The nanobody covered a mostly helical surface of profilin from Erysiphe, formed by the N-terminal helix, the loop just after it and the C-terminal helix. This face offered exposed aromatic and aliphatic side chains, a stretch of very small residues, and several charged groups.

Target sequence: MSWQRALLGSGHVDLATIVGFEDQAIWASSKGFVPSADEIKEIISGLKQTNLDKLRVDGLYIAGERYVLTKSEDRTLIVRKGKEGVVIVKSKKAILIAHYNESMLATNCSFIVEGLADYLEKQGY

Starting nanobody: QVQLVESGGGLVQVGGSLRLSCVVSGSIFSLYIVGWYRQAPGKRREMVADILSAEAIIYAGSVKGRFTISRDNAKKTSYLQMNNVKPEDTGVYYCRLGGRDDYWGQGTQVTVSS

The predicted pose of the binder on its target:
């Protein structure tokens, strides 16, 4: 699956996971950045905006790490832990989950992930 | 202001080679998917190649094995190496930056002579 490699090769994403939206299966993942089944369900609930109050209080866990919700809009969640964070964008069939480290910027990471989501939708994904 | 400047177009004999270049200014180049598209007279603009990263490249079936796209993020430049060209490769070739924003160059003409 080249889409996870496209994110990593951008220089603005250091860890990435691609999840199928319908089956919630992991299509590709970086080592050490594998969300649990429960974490994937929470991500999907957040993307559907059905648990935002809970997420704002409890945080969102991804691969066992707690992040604070900083943005929820349309098909996108952005969560932070200090100077690093995760951008989550849903395309038609995929959930793109991209981590940026402290040497990277959330805005650049978001631009990359949103752009790939747009590209995937043009391809039917 | 984002600008894309294509170069390297021209006349090439069937079976020959040509290398197109696209130099980009005014943007963070690494944020964009880079592509080469072409338009023959009376036809729709079509994708030739998209490069998302060095290991994430997509080619149109008609050019696979003959064309190679590459990018150099440090130089903000993309290249399209065209080998073994055919008459159907004739057209105006456009460089594209794709992302949340789309930018297009003005195009460079490639004409394959028999």
């Amino acid at each position: 699956m080249s889409w996870q490699r496209a994110l990593l090769g951008s220089g603005h994403v250091d860890l990435a996971t691609i999840v199928g939206f319908e089956d919630q299966a992991i299509w590709a993942s970086s080592k050490g950045f594998v969300p649990s089944a429960d974490e994937i369900k929470e991500i999907i609930s957040g993307l559907k905006q059905t648990n935002l109050d809970k997420l704002r209080v409890d945080g969102l866990y991804i691969a066992g790490e707690r992040y604070v919700l900083t943005k929820s809009e349309d098909r996108t969640l952005i969560v932070r832990k200090g100077k690093e964070g995760v951008v989550i964008v849903k395309s038609k069939k995929a959930i793109l989950i991209a981590h940026y480290n402290e040497s990277m910027l959330a805005t650049n990471c978001s631009f990359i992930v949103e752009g790939l989501a747009d590209y995937l939708e043009k391809q039917g994904y | 202001q984002v600008q894309l400047v294509e170069s390297g177009g021209g006349l090439v004999q069937v079976g020959g080679s040509l290398r197109l270049s696209c130099v980009v200014s005014g943007s963070i180049f690494s944020l964009y998917i880079v592509g080469w598209y072409r338009q023959a007279p009376g036809k729709r603009r079509e994708m030739v190649a998209d490069i998302l990263s060095a290991e994430a490249i997509i080619y149109a079936g008609s050019v696979k094995g003959r064309f190679t796209i590459s990018r150099d993020n440090a130089k903000k430049t993309s290249y399209l190496q065209m080998n073994n060209v055919k008459p159907e490769d004739t057209g105006v070739y456009y460089c594209r930056l794709g992302g949340r924003d789309d930018y297009w160059g003005q195009g460079t003409q490639v004409t394959v002579s028999s």

The structures were all computed, so every effect on binding described here is a prediction and not a measurement. Residues are numbered sequentially along each chain, without an antibody numbering scheme.

In the starting model, L31 of the binder's CDR1 lay against target H12, N108, F111 and I112. CDR2 reached from the target's N-terminal helix across to Y119, and R100 of CDR3 formed salt bridges with target E114 and D118. This design was the first reference. Each mutant was made from the current reference and compared with it, and replaced it only if predicted to be better.

## Mutant 1: Y32F+I33L+D101N

In CDR1, Y32 rested against target F111 and I33 against target Y119, while D101 in CDR3 only grazed F111. Mutating them together was predicted to be strongly deleterious. The mutant could not be placed reliably on the target, and this result alone did not single out any of the mutations.

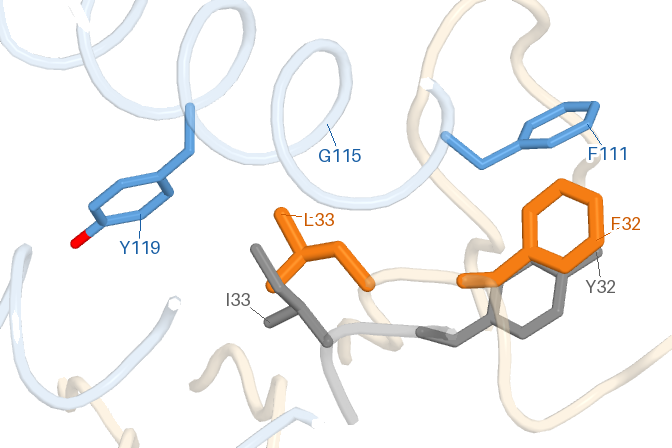
Binder mutations I33L and Y32F beside target F111, G115 and Y119, with old side chains in gray, new ones in orange and target residues in blue. Dashes in these pictures mark polar contacts in a single prediction; only those that persist from model to model count as bonds in the text.

## Mutant 2: I28K

I28 in CDR1 made only glancing contact with target N108. Lysine here was predicted to be neutral, and the reference stayed. K28 brushed N108 just as lightly, which suggested a peripheral position. Elsewhere, binder S53 gained contact with target A6 and a hydrogen bond to its backbone, while binder S30 lost its hydrogen bond to target H12.

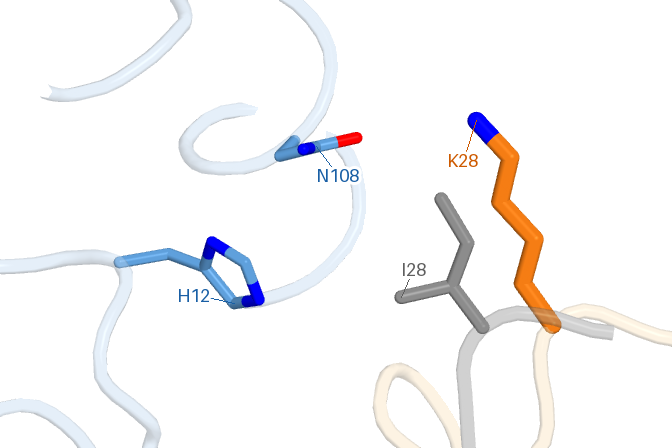
Binder mutation I28K with target H12 and N108.

## Mutant 3: I28T+L31I+D50Y

Besides the marginal I28, this mutant altered L31, which lay against target H12, N108, F111 and I112, and D50 in CDR2, which touched and hydrogen-bonded to target Y119. The prediction was strongly deleterious, with no dependable binding mode. A β-branched residue may have fitted poorly at position 31, or tyrosine at 50 may have crowded Y119, but neither was tested alone.

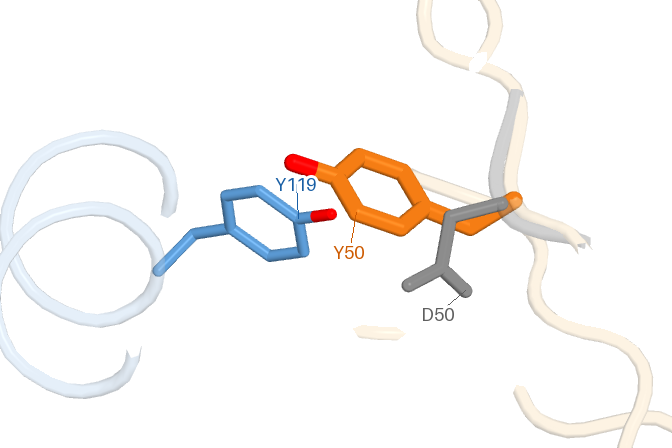
Binder mutation D50Y beside target Y119, with the mutant laid onto the reference pose.

## Mutant 4: S53K

S53 in CDR2 sat against G9 of the target's N-terminal helix. Replacing it with lysine was predicted to be strongly deleterious, and the model gave no trustworthy complex. Glycine lets a partner come very close to the helix backbone, so a long side chain may have lacked room, and its positive charge may have been unwelcome near target R5.

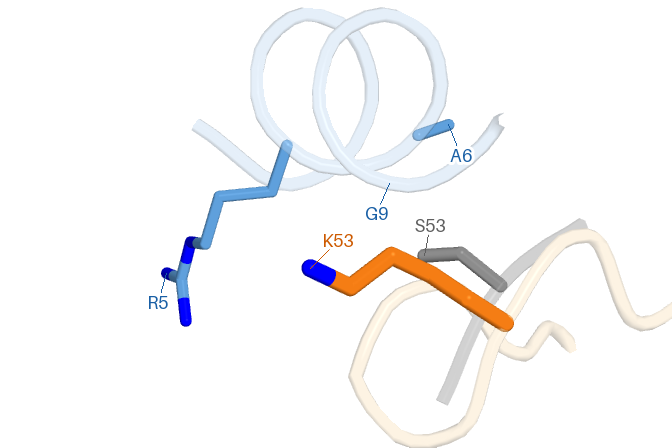
Binder mutation S53K with target R5, A6 and G9.

## Mutant 5: Y32V

Here the binder's Y32, whose ring lay against target F111, was mutated alone. Valine was predicted to be strongly deleterious, leaving the nanobody's placement uncertain. A short, branched side chain probably could not replace the ring, either as a partner for F111 or as a support for CDR1.

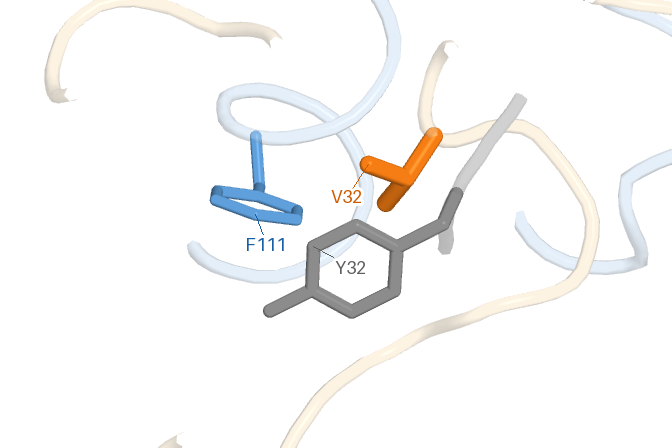
Binder mutation Y32V next to target F111.

## Mutant 6: Y32S+I33V+E55N

Binder Y32 and I33 contacted target F111 and Y119 respectively, and E55 in CDR2 formed a salt bridge with target R5. This combination was predicted to be strongly deleterious and yielded no reliable pose. It trimmed two packing side chains and removed a charge. The valine result suggested that losing the ring at 32 could have sufficed, though the contributions were not separable.

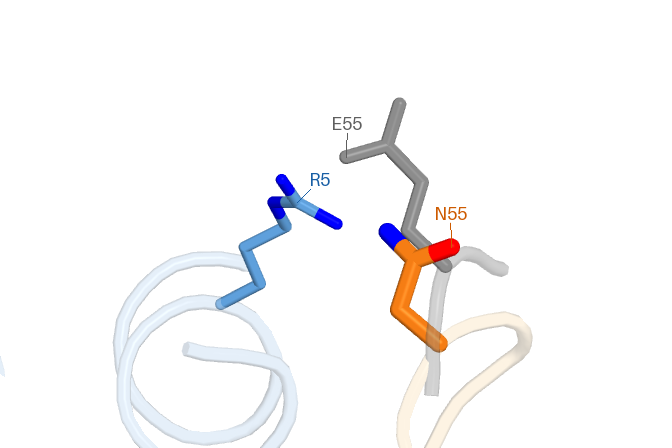
Binder mutation E55N next to target R5.

## Mutant 7: G98Q

G98 in CDR3 had no persistent contact with the target. Glutamine at this position was predicted to be strongly beneficial, and the mutant became the reference. Q98 lay against target Y119 and hydrogen-bonded to target K122. It appeared to fill unused space beside the C-terminal helix, with a chain long enough to cover part of the aromatic ring and a neutral amide suited to accepting a hydrogen bond from lysine.

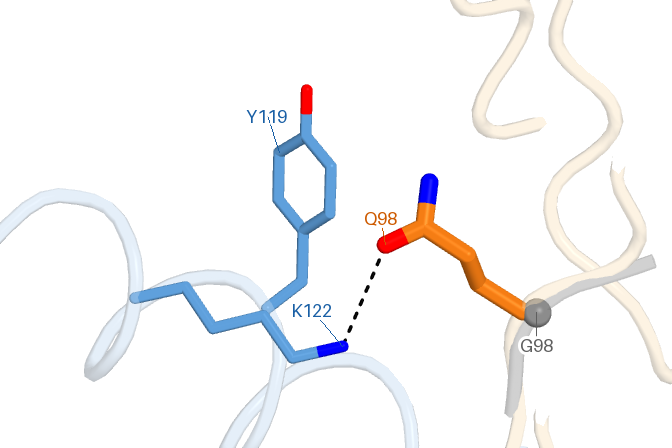
Binder mutation G98Q with target Y119 and K122.

## Mutant 8: S53N

In the reference carrying G98Q, binder S53 still rested on target G9. Asparagine came out as strongly deleterious in the prediction. N53 kept the G9 contact and formed a hydrogen bond to the backbone of target A6, but binder S30 lost its bond to target H12 and binder L52 lost contact with target Y119. In this background, accommodating the larger residue may have shifted the binder at the expense of other contacts.

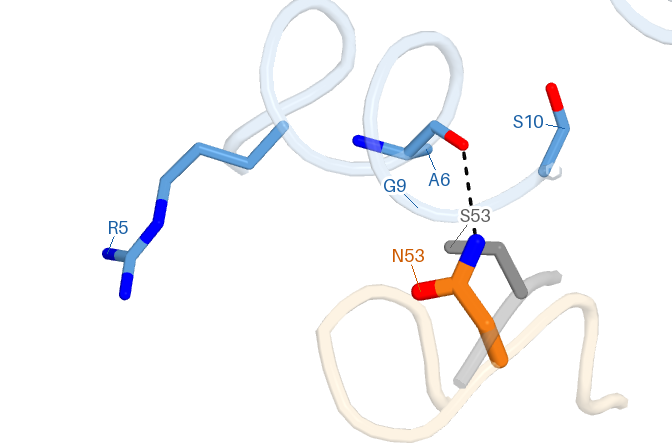
Binder mutation S53N with target R5, A6, G9 and S10.

## Mutant 9: S30A

S30 in CDR1 hydrogen-bonded to H12 in the target's loop. The change to alanine was predicted to be deleterious. A30 lacked that bond and only skimmed target I112. The missing bond was probably not the whole reason, since mutant 2 had lost it without penalty. Serine may also have suited the loop's shape or its polar surroundings.

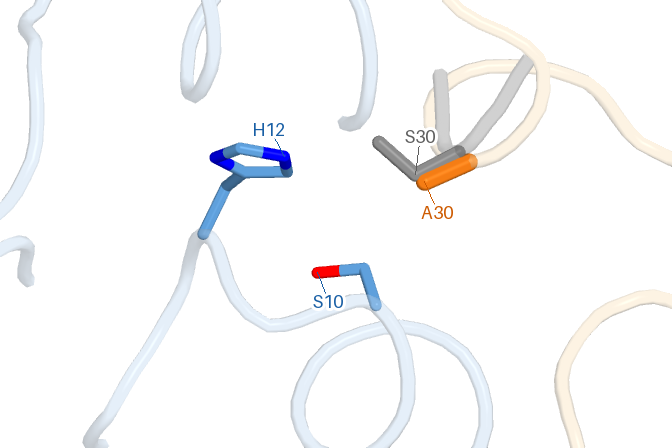
Binder mutation S30A with target S10 and H12.

## Mutant 10: D102P

D102 in CDR3 lay just within reach of target K122. Proline was predicted to be deleterious here. It made no lasting target contact, and binder R100 no longer leaned on target F111. Proline may have distorted the loop, while also removing a negative charge that complemented K122.

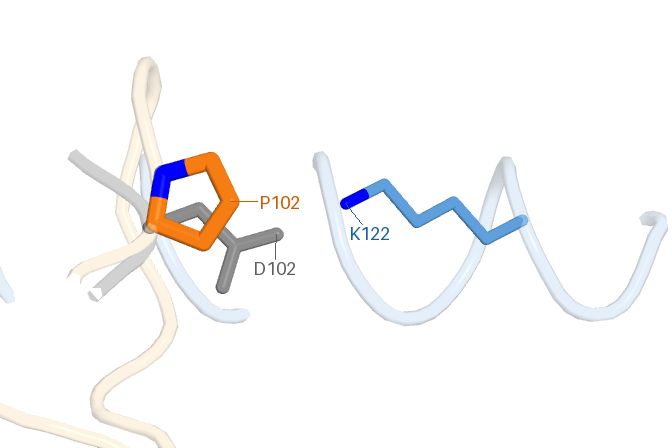
Binder mutation D102P near target K122.

## Mutant 11: G99N

G99 in CDR3 lightly touched target F111, G115 and D118. The predicted effect of asparagine was deleterious, even though N99 pressed against F111 and hydrogen-bonded to its backbone. The contacts did not explain this result. Possibly the loop needed glycine's small size or backbone freedom so close to the helix.

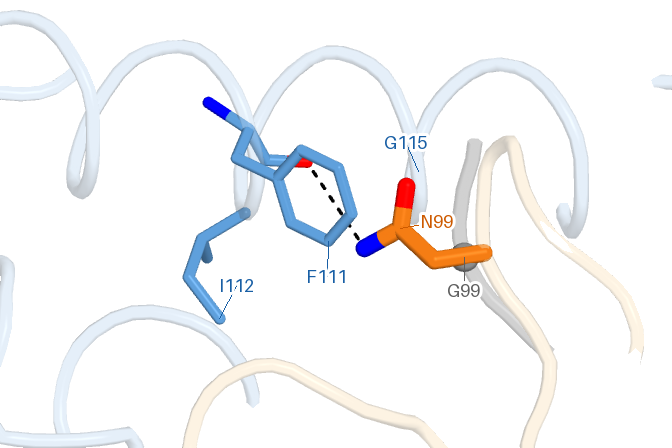
Binder mutation G99N with target F111, I112 and G115.

## Mutant 12: I33L

Binder I33, which sat against target Y119, was now mutated by itself. Leucine was predicted to be strongly deleterious, and no convincing docked arrangement emerged. Because the two residues are isomers, shape was the likely issue: isoleucine's β-branch may have set the fit against Y119 or against neighboring binder residues.

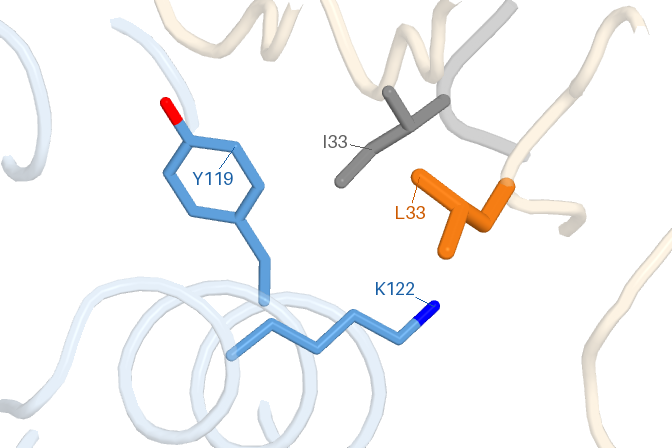
Binder mutation I33L with target Y119 and K122.

## Mutant 13: L52F

L52 in CDR2 bridged the target's two helices, touching A6 and Y119. Phenylalanine was predicted to be beneficial, so the reference now carried L52F+G98Q. F52 kept those contacts and extended to target M1, W3 and L116. The larger, flat side chain apparently filled the hydrophobic patch between the helices more completely than leucine had.

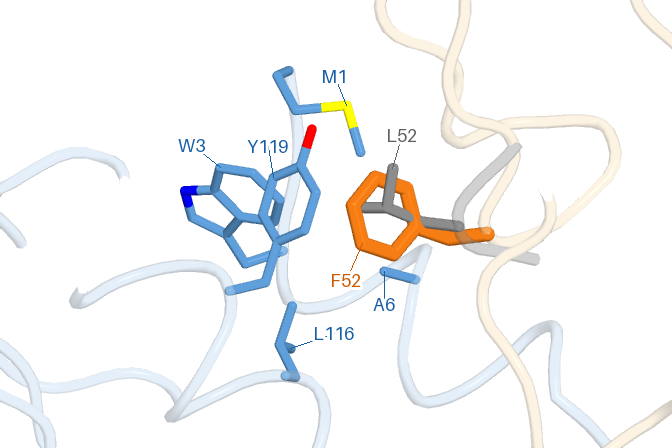
Binder mutation L52F with target M1, W3, A6, L116 and Y119.

## Mutant 14: Y32R

In the new reference, binder Y32 still lay against target F111. Arginine was predicted to be strongly deleterious. R32 maintained contact with F111, but binder S53 lost the hydrogen bond that it made in this reference to the backbone of target R5. Simply reaching F111 thus seemed insufficient. Every mutant that replaced Y32 had fared poorly, consistent with a need for tyrosine's particular shape and chemistry, although phenylalanine and serine were tried only alongside other mutations.

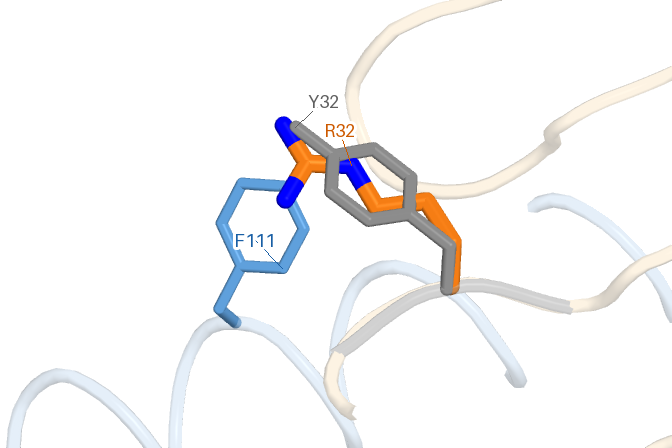
Binder mutation Y32R next to target F111.

## Mutant 15: D101G

D101 in CDR3 had only a faint contact with target F111. Removing its side chain was predicted to be neutral, and the reference was unchanged. G101 had no regular contact with the target, suggesting that the aspartate had contributed little.

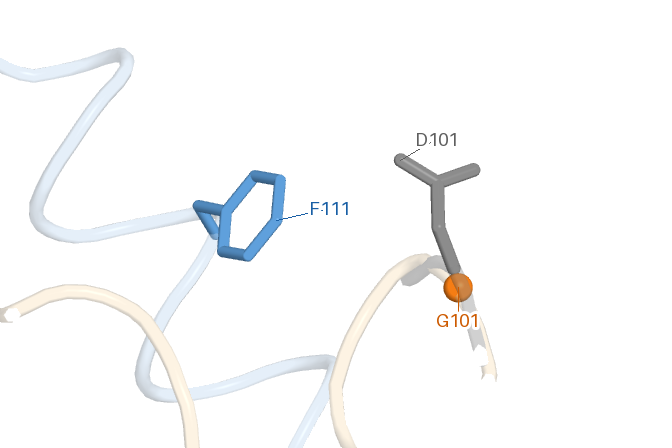
Binder mutation D101G near target F111.

## Mutant 16: I28N+S53N+D101G

Binder I28 and D101 grazed target N108 and F111 respectively, while binder S53 sat on target G9 and hydrogen-bonded to the backbone of target R5. Together the mutations were predicted to be beneficial, and all were carried into the reference. N28 and G101 had no sustained target contact. N53 stayed on G9 and bonded to the backbone of both R5 and A6. Binder D102 gained a salt bridge with target K122, and binder S30 lost its bond to target H12.

No single mutation could be credited. Alone, D101G had been predicted to be neutral, and S53N strongly deleterious in the reference that still had L52. The effect of N53 therefore seemed to depend on its surroundings. F52 may have held CDR2 in place where leucine slipped, or the accompanying mutations may have let the loops adjust.

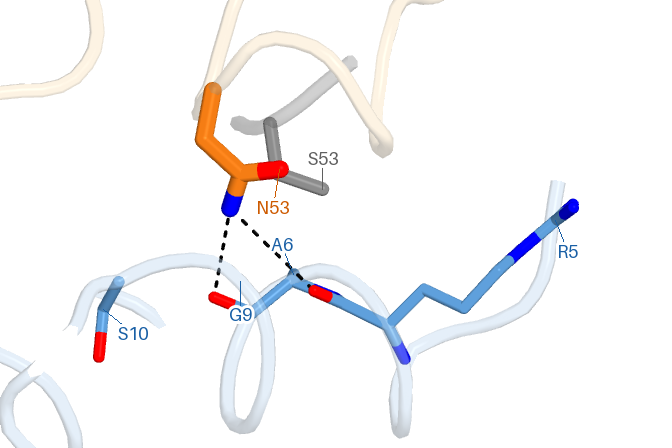
Binder mutation S53N in the combined mutant, with target R5, A6, G9 and S10.

## What the target wants from a binder

The best design overall was mutant 16, which carried I28N+L52F+S53N+G98Q+D101G and was predicted to be far better than the starting nanobody.

Final sequence: QVQLVESGGGLVQVGGSLRLSCVVSGSNFSLYIVGWYRQAPGKRREMVADIFNAEAIIYAGSVKGRFTISRDNAKKTSYLQMNNVKPEDTGVYYCRLQGRGDYWGQGTQVTVSS

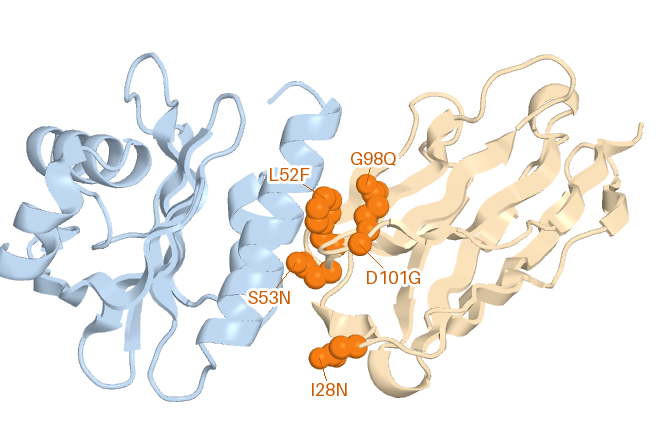
The whole final complex, with the target in pale blue, the binder in pale orange and the side chains that differ from the start as orange spheres.

The final interface was modeled with confidence, and it centered on the target's F111 and Y119. Binder L31, Y32 and R100 gathered around F111, while binder I33, D50, F52, I58 and Q98 surrounded Y119. The clearest predicted gains came from extending this second cluster. The predictions favored an aromatic ring at binder position 52 to span the hydrophobic patch between the helices, and glutamine at 98 to cover Y119 and bond to target K122.

They also favored keeping the binder's tyrosine at 32, isoleucine at 33, serine at 30, glycine at 99 and aspartate at 102, opposite K122. Binder L31 and D50 looked worth keeping, though they were only mutated together. Position 53 suited a compact polar residue able to bond to the helix backbone, with asparagine favored only in the final combination. Positions 28 and 101 tolerated change.

The predictions argued against lysine at 53, proline at 102 and replacement of Y32 or I33, even by something as similar as leucine for isoleucine. Nor did they reward every new hydrogen bond: added contacts seemed to help when the packing around the target's aromatic residues stayed intact and the loops could accommodate them.